The target is the UPF0102 protein Glov_2230 from Trichlorobacter lovleyi.

Target sequence: MPLIGKGNQAVGDLGEQTAADYLVKQGYRILERNFRSRGGEVDIVAKDRQGCIAFVEVKTRRSLAYGLPQLAVTQRKQHQISKGALAWISKNRLHECTARFDVIAVLLQDGSEPTIEHIPNAFDLAY

Starting nanobody, numbered sequentially along the chain: QLQLVESGGGLVQPGGSLRLSCEASGFTSGIVGMGWYRQAPGKQRELVAFIFNGGAIMYADSVKGRFTISRDNAKNTVYLQMNSLRPEDTAIYYCATIVPRPDDPGDFDEYWGKGTPVTVSS

All structures here are computed rather than measured, as is every verdict on whether a substitution strengthens, weakens or maintains binding.

## Mutant 1: position 98

Substituting I to A at position 98, in the binder's CDR3, gives a poorer predicted binder than the starting sequence. I98 rests against the target's L86 and Y127, and alanine removes most of that hydrophobic side chain. The mutant cannot be placed reliably on the target, so there are no new contacts to explain the result. The starting design remains the parent sequence.

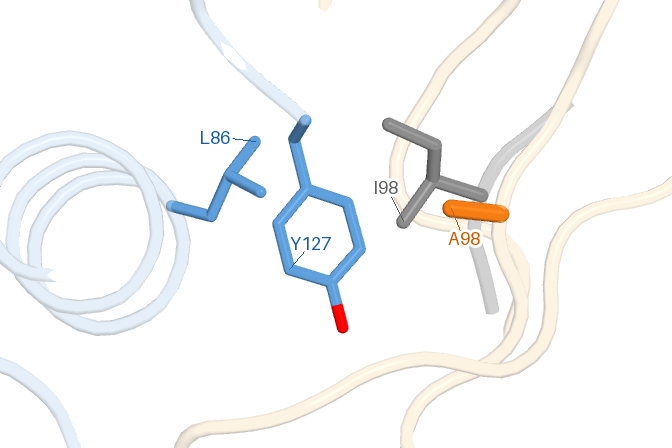
I to A at position 98, overlaid on the parent's pose, with the old side chain gray, the new one orange, and target residues L86 and Y127 blue. These views use one predicted model apiece and draw its polar contacts as dashes; the discussion ignores those that don't recur across predictions.

## Mutant 2: position 110

With E to R at position 110 in CDR3, the nanobody is predicted to bind more tightly than the parent sequence. The glutamate only grazes target Y127, whereas arginine lies against it and hydrogen bonds to its backbone. Y127 ends the target chain, and a long, positive hydrogen-bond donor probably suits that terminus better than an acid does. Elsewhere, binder M58 picks up target F55, while binder V32 eases away from target L86. R110 is carried forward.

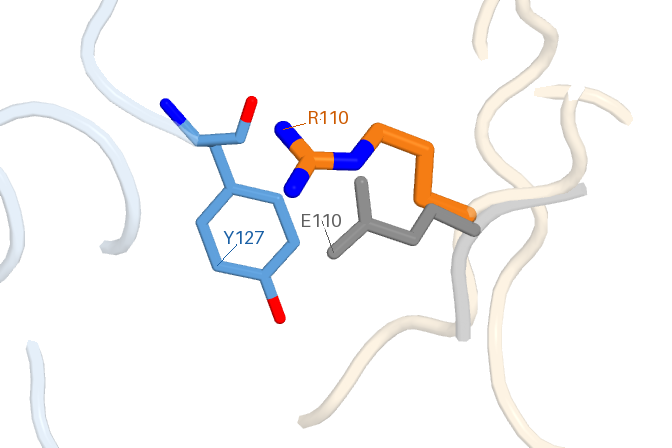
E to R at position 110, beside target Y127.

## Mutant 3: position 104

The substitution D to Y at position 104, in CDR3, scores about level with the parent sequence. D104 sits against target R38 and forms a salt bridge with it, while tyrosine hardly reaches that residue. The bridge seems to contribute little net benefit, as is common for charge pairs exposed to water. The parent keeps D104.

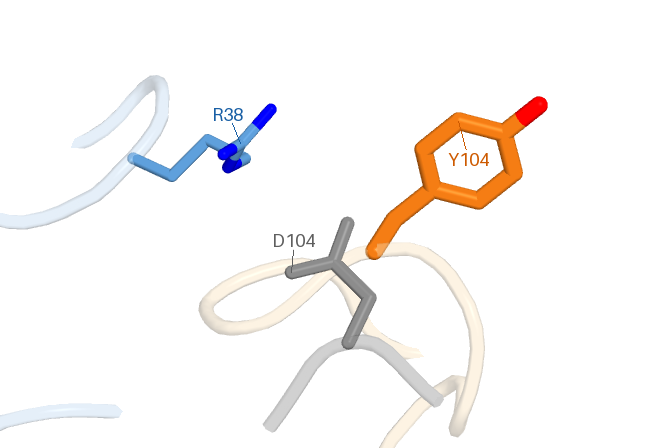
D to Y at position 104, with target R38.

## Mutant 4: position 52

In CDR2, F to L at position 52 underperforms the parent sequence in silico. The phenyl ring spans L86 and I89 on a target helix, but leucine holds only I89, and binder A56 also loses target L94. Hydrophobicity alone appears insufficient here, and the ring's reach and flat shape probably matter. F52 stays.

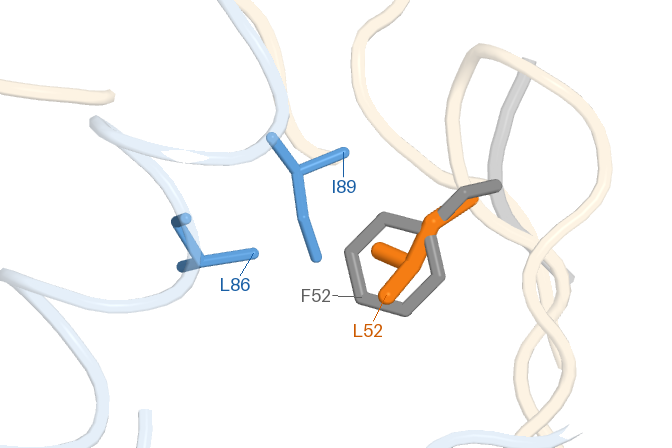
F to L at position 52, with target L86 and I89.

## Mutant 5: position 106

Changing G to L at position 106 in CDR3 leaves predicted binding essentially unchanged. Glycine just brushes the target's R38 and K83, while leucine settles against its A87 and K91. The added packing brings no evident gain, and the contacts do not show why. The substitution is not kept.

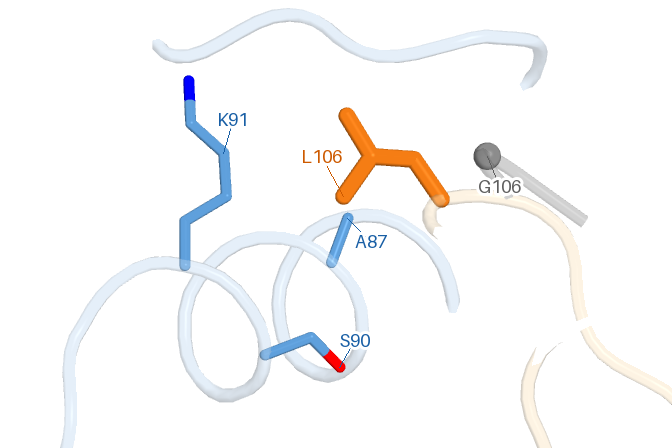
G to L at position 106, with target A87, S90 and K91.

## Mutant 6: position 54

G to D at position 54, in CDR2, is predicted to destabilize the complex. Glycine skims the target loop at L94, H95 and E96. Aspartate makes fuller contact with target R93 and L94, and binder I57 gains target T98, so the contacts do not account for the loss. Possibly this turn prefers glycine's backbone freedom, or a charge beside a leucine is costly. The parent sequence retains G54.

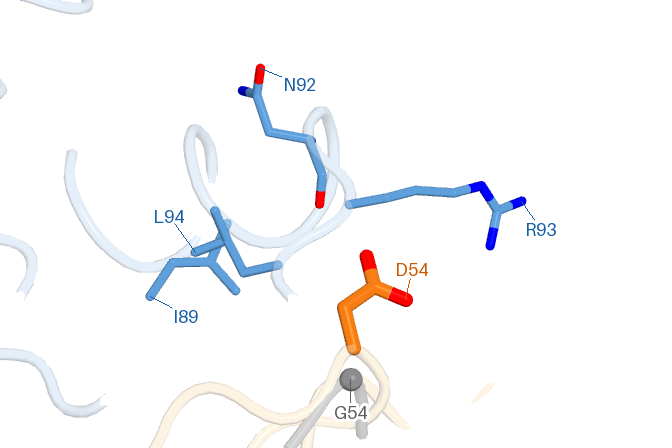
G to D at position 54, with target I89, N92, R93 and L94.

## Mutant 7: positions 32 and 59

This mutant combines V to K at position 32 in CDR1 with Y to V at position 59 in CDR2, and it scores below the parent sequence. V32 lightly touches target L86 and S90, and lysine keeps only the faint S90 contact. Y59 grazes target D124, while valine finds no consistent partner. The hydrogen bond from binder Y37 to the backbone of target Y127 also disappears. Since both positions are peripheral, the cost may be indirect, and it cannot be assigned to either substitution. Neither is kept.

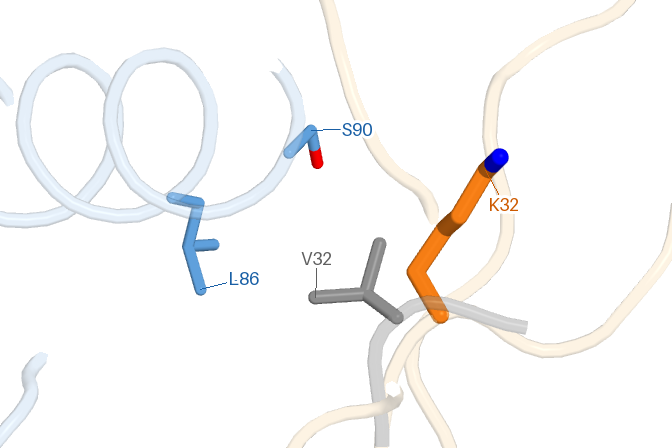
V to K at position 32, with target L86 and S90.

## Mutant 8: position 108

With F to I at position 108 in CDR3, the nanobody is predicted to bind more weakly. F108 lies against target K83, L86, A87 and Y127, and its backbone hydrogen bonds to Y127. Isoleucine retains only the packing with L86 and Y127, and the binder shifts on the target.

Binder V32 now meets target S90, but binder I57 loses its backbone pairing with target C97 and A99, and binder A56 leaves target L94. Like charges also approach each other, binder D61 near target D124 and binder R101 near target R38. The ring thus seems to help set the orientation of the whole nanobody, and the parent sequence keeps it.

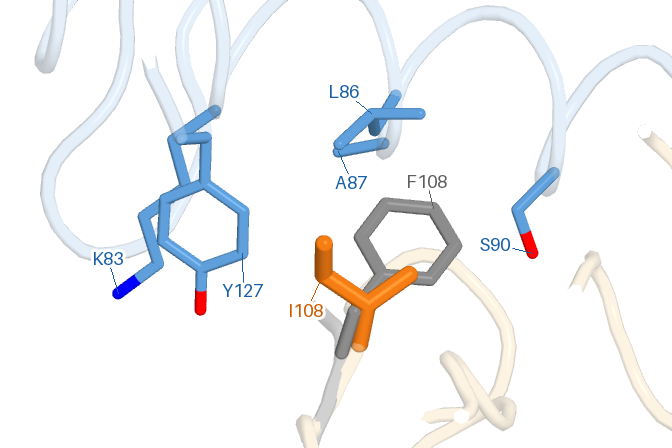
F to I at position 108, with the parent overlaid on the new pose and target K83, L86, A87, S90 and Y127 drawn.

## Mutant 9: positions 98 and 106

Pairing I to A at position 98 with G to D at position 106, both in CDR3, outperforms the parent sequence in silico. Where glycine made only glancing contacts, D106 meets target S37 and forms a salt bridge with target K91. A98 still touches target L86 and Y127 and adds a hydrogen bond from its backbone to Y127.

The binder reorganizes around that tyrosine. Its F50 now lies against it and its T97 backbone hydrogen bonds to it, while F108 gives up both kinds of contact. Binder Y37 moves its hydrogen bond from the backbone of target Y127 to that of L125.

A98 alone was unfavorable in the starting sequence, so its effect apparently depends on context, whether D106, R110 or both. D106 is not tested alone, so the credit goes to the pair. Both join the parent sequence.

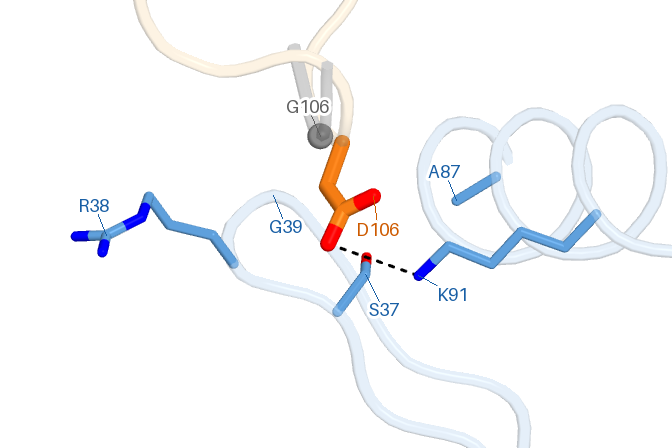
G to D at position 106, with target S37, R38, G39, A87 and K91.

## Mutant 10: position 56

A to V at position 56, in CDR2, is predicted to stabilize the complex. Alanine reaches only target L94, whereas valine contacts I89 as well. Its extra methyl groups probably fill space on the same hydrophobic patch that binder F52 uses. V56 is carried forward with A98, D106 and R110.

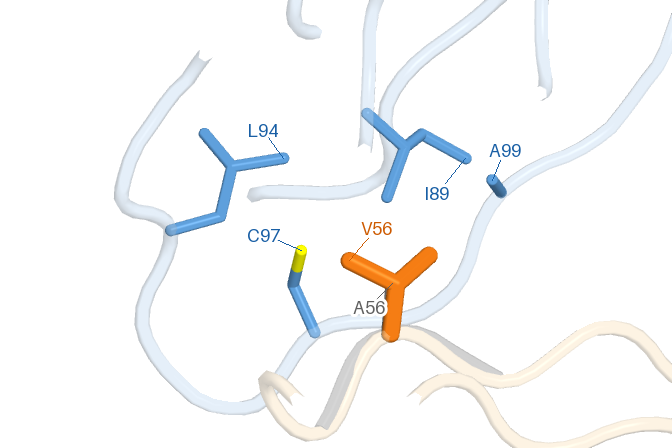
A to V at position 56, with target I89, L94, C97 and A99.

## Mutant 11: positions 52 and 110

Together, F to Y at position 52 in CDR2 and R to K at position 110 in CDR3 score far below the parent sequence. In the parent, F52 covers target L86 and I89, and R110 lies along target Y127. The mutant yields no trustworthy binding geometry, so contacts cannot show how the damage divides between these seemingly conservative substitutions. Both are dropped.

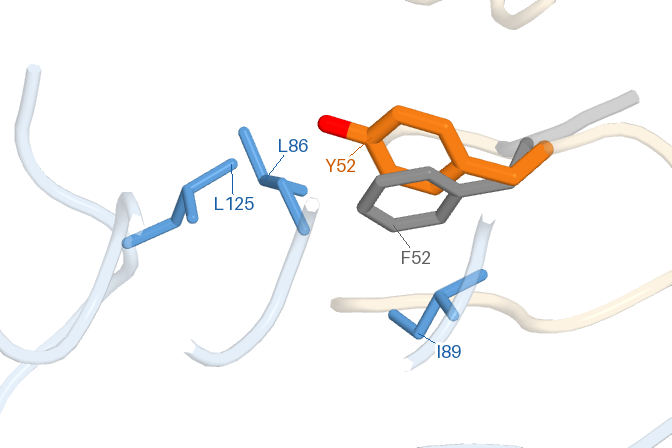
F to Y at position 52, with target L86, I89 and L125.

## Mutant 12: positions 58 and 107

M to A at position 58 in CDR2, with D to E at position 107 in CDR3, makes a much poorer predicted binder. M58 reaches into a hydrophobic cluster of target F55, A99, F101 and L125, while alanine scarcely touches A99. Nearby, binder F52 gains target L125, and binder V56 trades target I89 for A99.

E107 loses the close packing of D107 against target K83, but preserves the salt bridge and adds a hydrogen bond to the backbone of target G39. The vacated cluster is therefore the likelier cause, though neither substitution is isolated. The parent sequence stands.

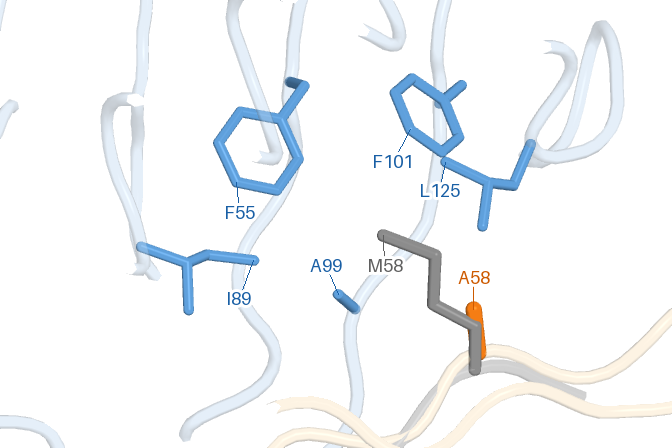
M to A at position 58, with target F55, I89, A99, F101 and L125.

## Mutant 13: positions 57 and 107

The combination of I to V at position 57 in CDR2 and D to N at position 107 in CDR3 roughly matches the parent sequence in silico. V57 keeps the backbone hydrogen bonds to target C97 and A99, as one would expect of another strand-favoring residue, and it touches target T98. N107 loses the salt bridge to target K83, and binder V56 slips off target I89. That bridge looks dispensable, unless the valine compensates for it. Neither substitution is adopted.

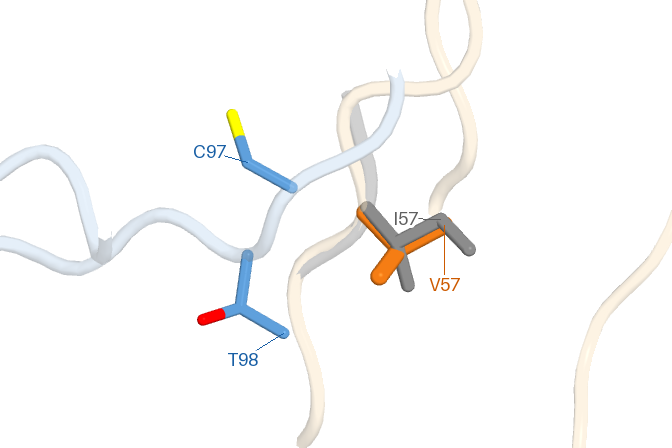
I to V at position 57, with target C97 and T98.

## Mutant 14: position 52

On its own, F to Y at position 52 is predicted to bind far more weakly than the parent sequence. Again the mutant cannot be positioned reliably, so the explanation is only an inference: the ring faces target L86 and I89, where an added hydroxyl may find neither room nor a polar partner. This substitution would suffice to explain mutant 11, leaving the effect of K110 unknown. F52 is retained.

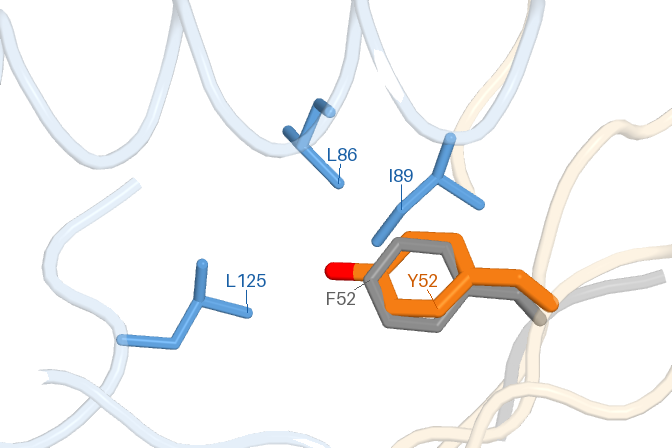
F to Y at position 52, shown among target L86, I89 and L125.

## Mutant 15: positions 54 and 108

G to S at position 54 in CDR2, with F to L at position 108 in CDR3, is predicted to destabilize the complex severely. Serine remains marginal, like the glycine, just brushing target I89 and L94. L108 keeps target L86 but exchanges A87 for Y127.

The binder's acidic residues also rearrange. D104 leaves target R38 for a salt bridge with K83, D106 loses target S37, and D107 hydrogen bonds to target H79. Binder Y37 loses its bond to the backbone of target L125. Substitutions at each position were unfavorable earlier, so either could be responsible, and neither is kept.

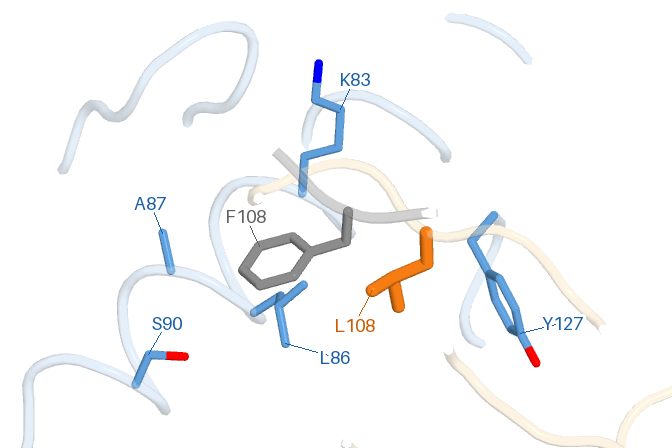
F to L at position 108, with target K83, L86, A87, S90 and Y127.

## What the target asks of a binder

The best design is mutant 10, which carries V56, A98, D106 and R110. It scores far above the starting nanobody, and its interface is predicted with confidence.

Final sequence: QLQLVESGGGLVQPGGSLRLSCEASGFTSGIVGMGWYRQAPGKQRELVAFIFNGGVIMYADSVKGRFTISRDNAKNTVYLQMNSLRPEDTAIYYCATAVPRPDDPDDFDRYWGKGTPVTVSS

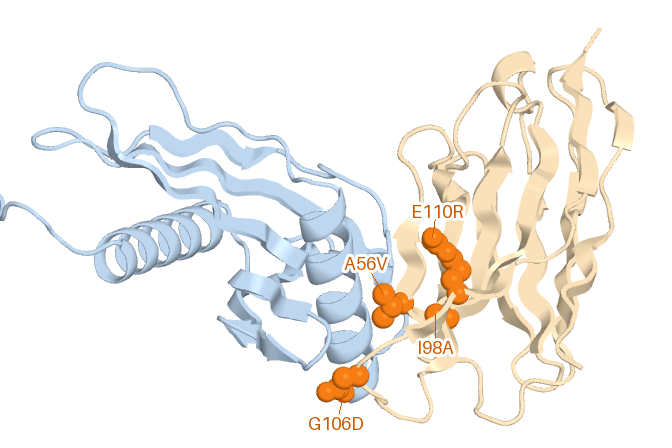
The whole final complex, with the target pale blue, the binder pale orange, and side chains that differ from the start as orange spheres.

The predictions favor a closely fitted hydrophobic center. On the binder, that means phenylalanine at 52 against target L86 and I89, valine at 56 against I89 and L94, and phenylalanine at 108 against L86 and A87. Position 58 probably needs a long nonpolar side chain such as methionine for the cluster around target F101. Position 57 pairs its backbone with target C97 and A99, which either isoleucine or valine allows.

Around that center, the predictions favor arginine at 110 beside target Y127, and alanine at 98 together with an aspartate at 106 that reaches target K91. The salt bridges from binder positions 104 and 107 appear less important.

They argue against tyrosine or leucine at 52, aliphatic replacements at 108 and, with less certainty, shortening the binder's M58 or replacing its G54. Extra contacts at the rim do not by themselves improve predicted binding, while a single added hydroxyl at the center can greatly weaken it.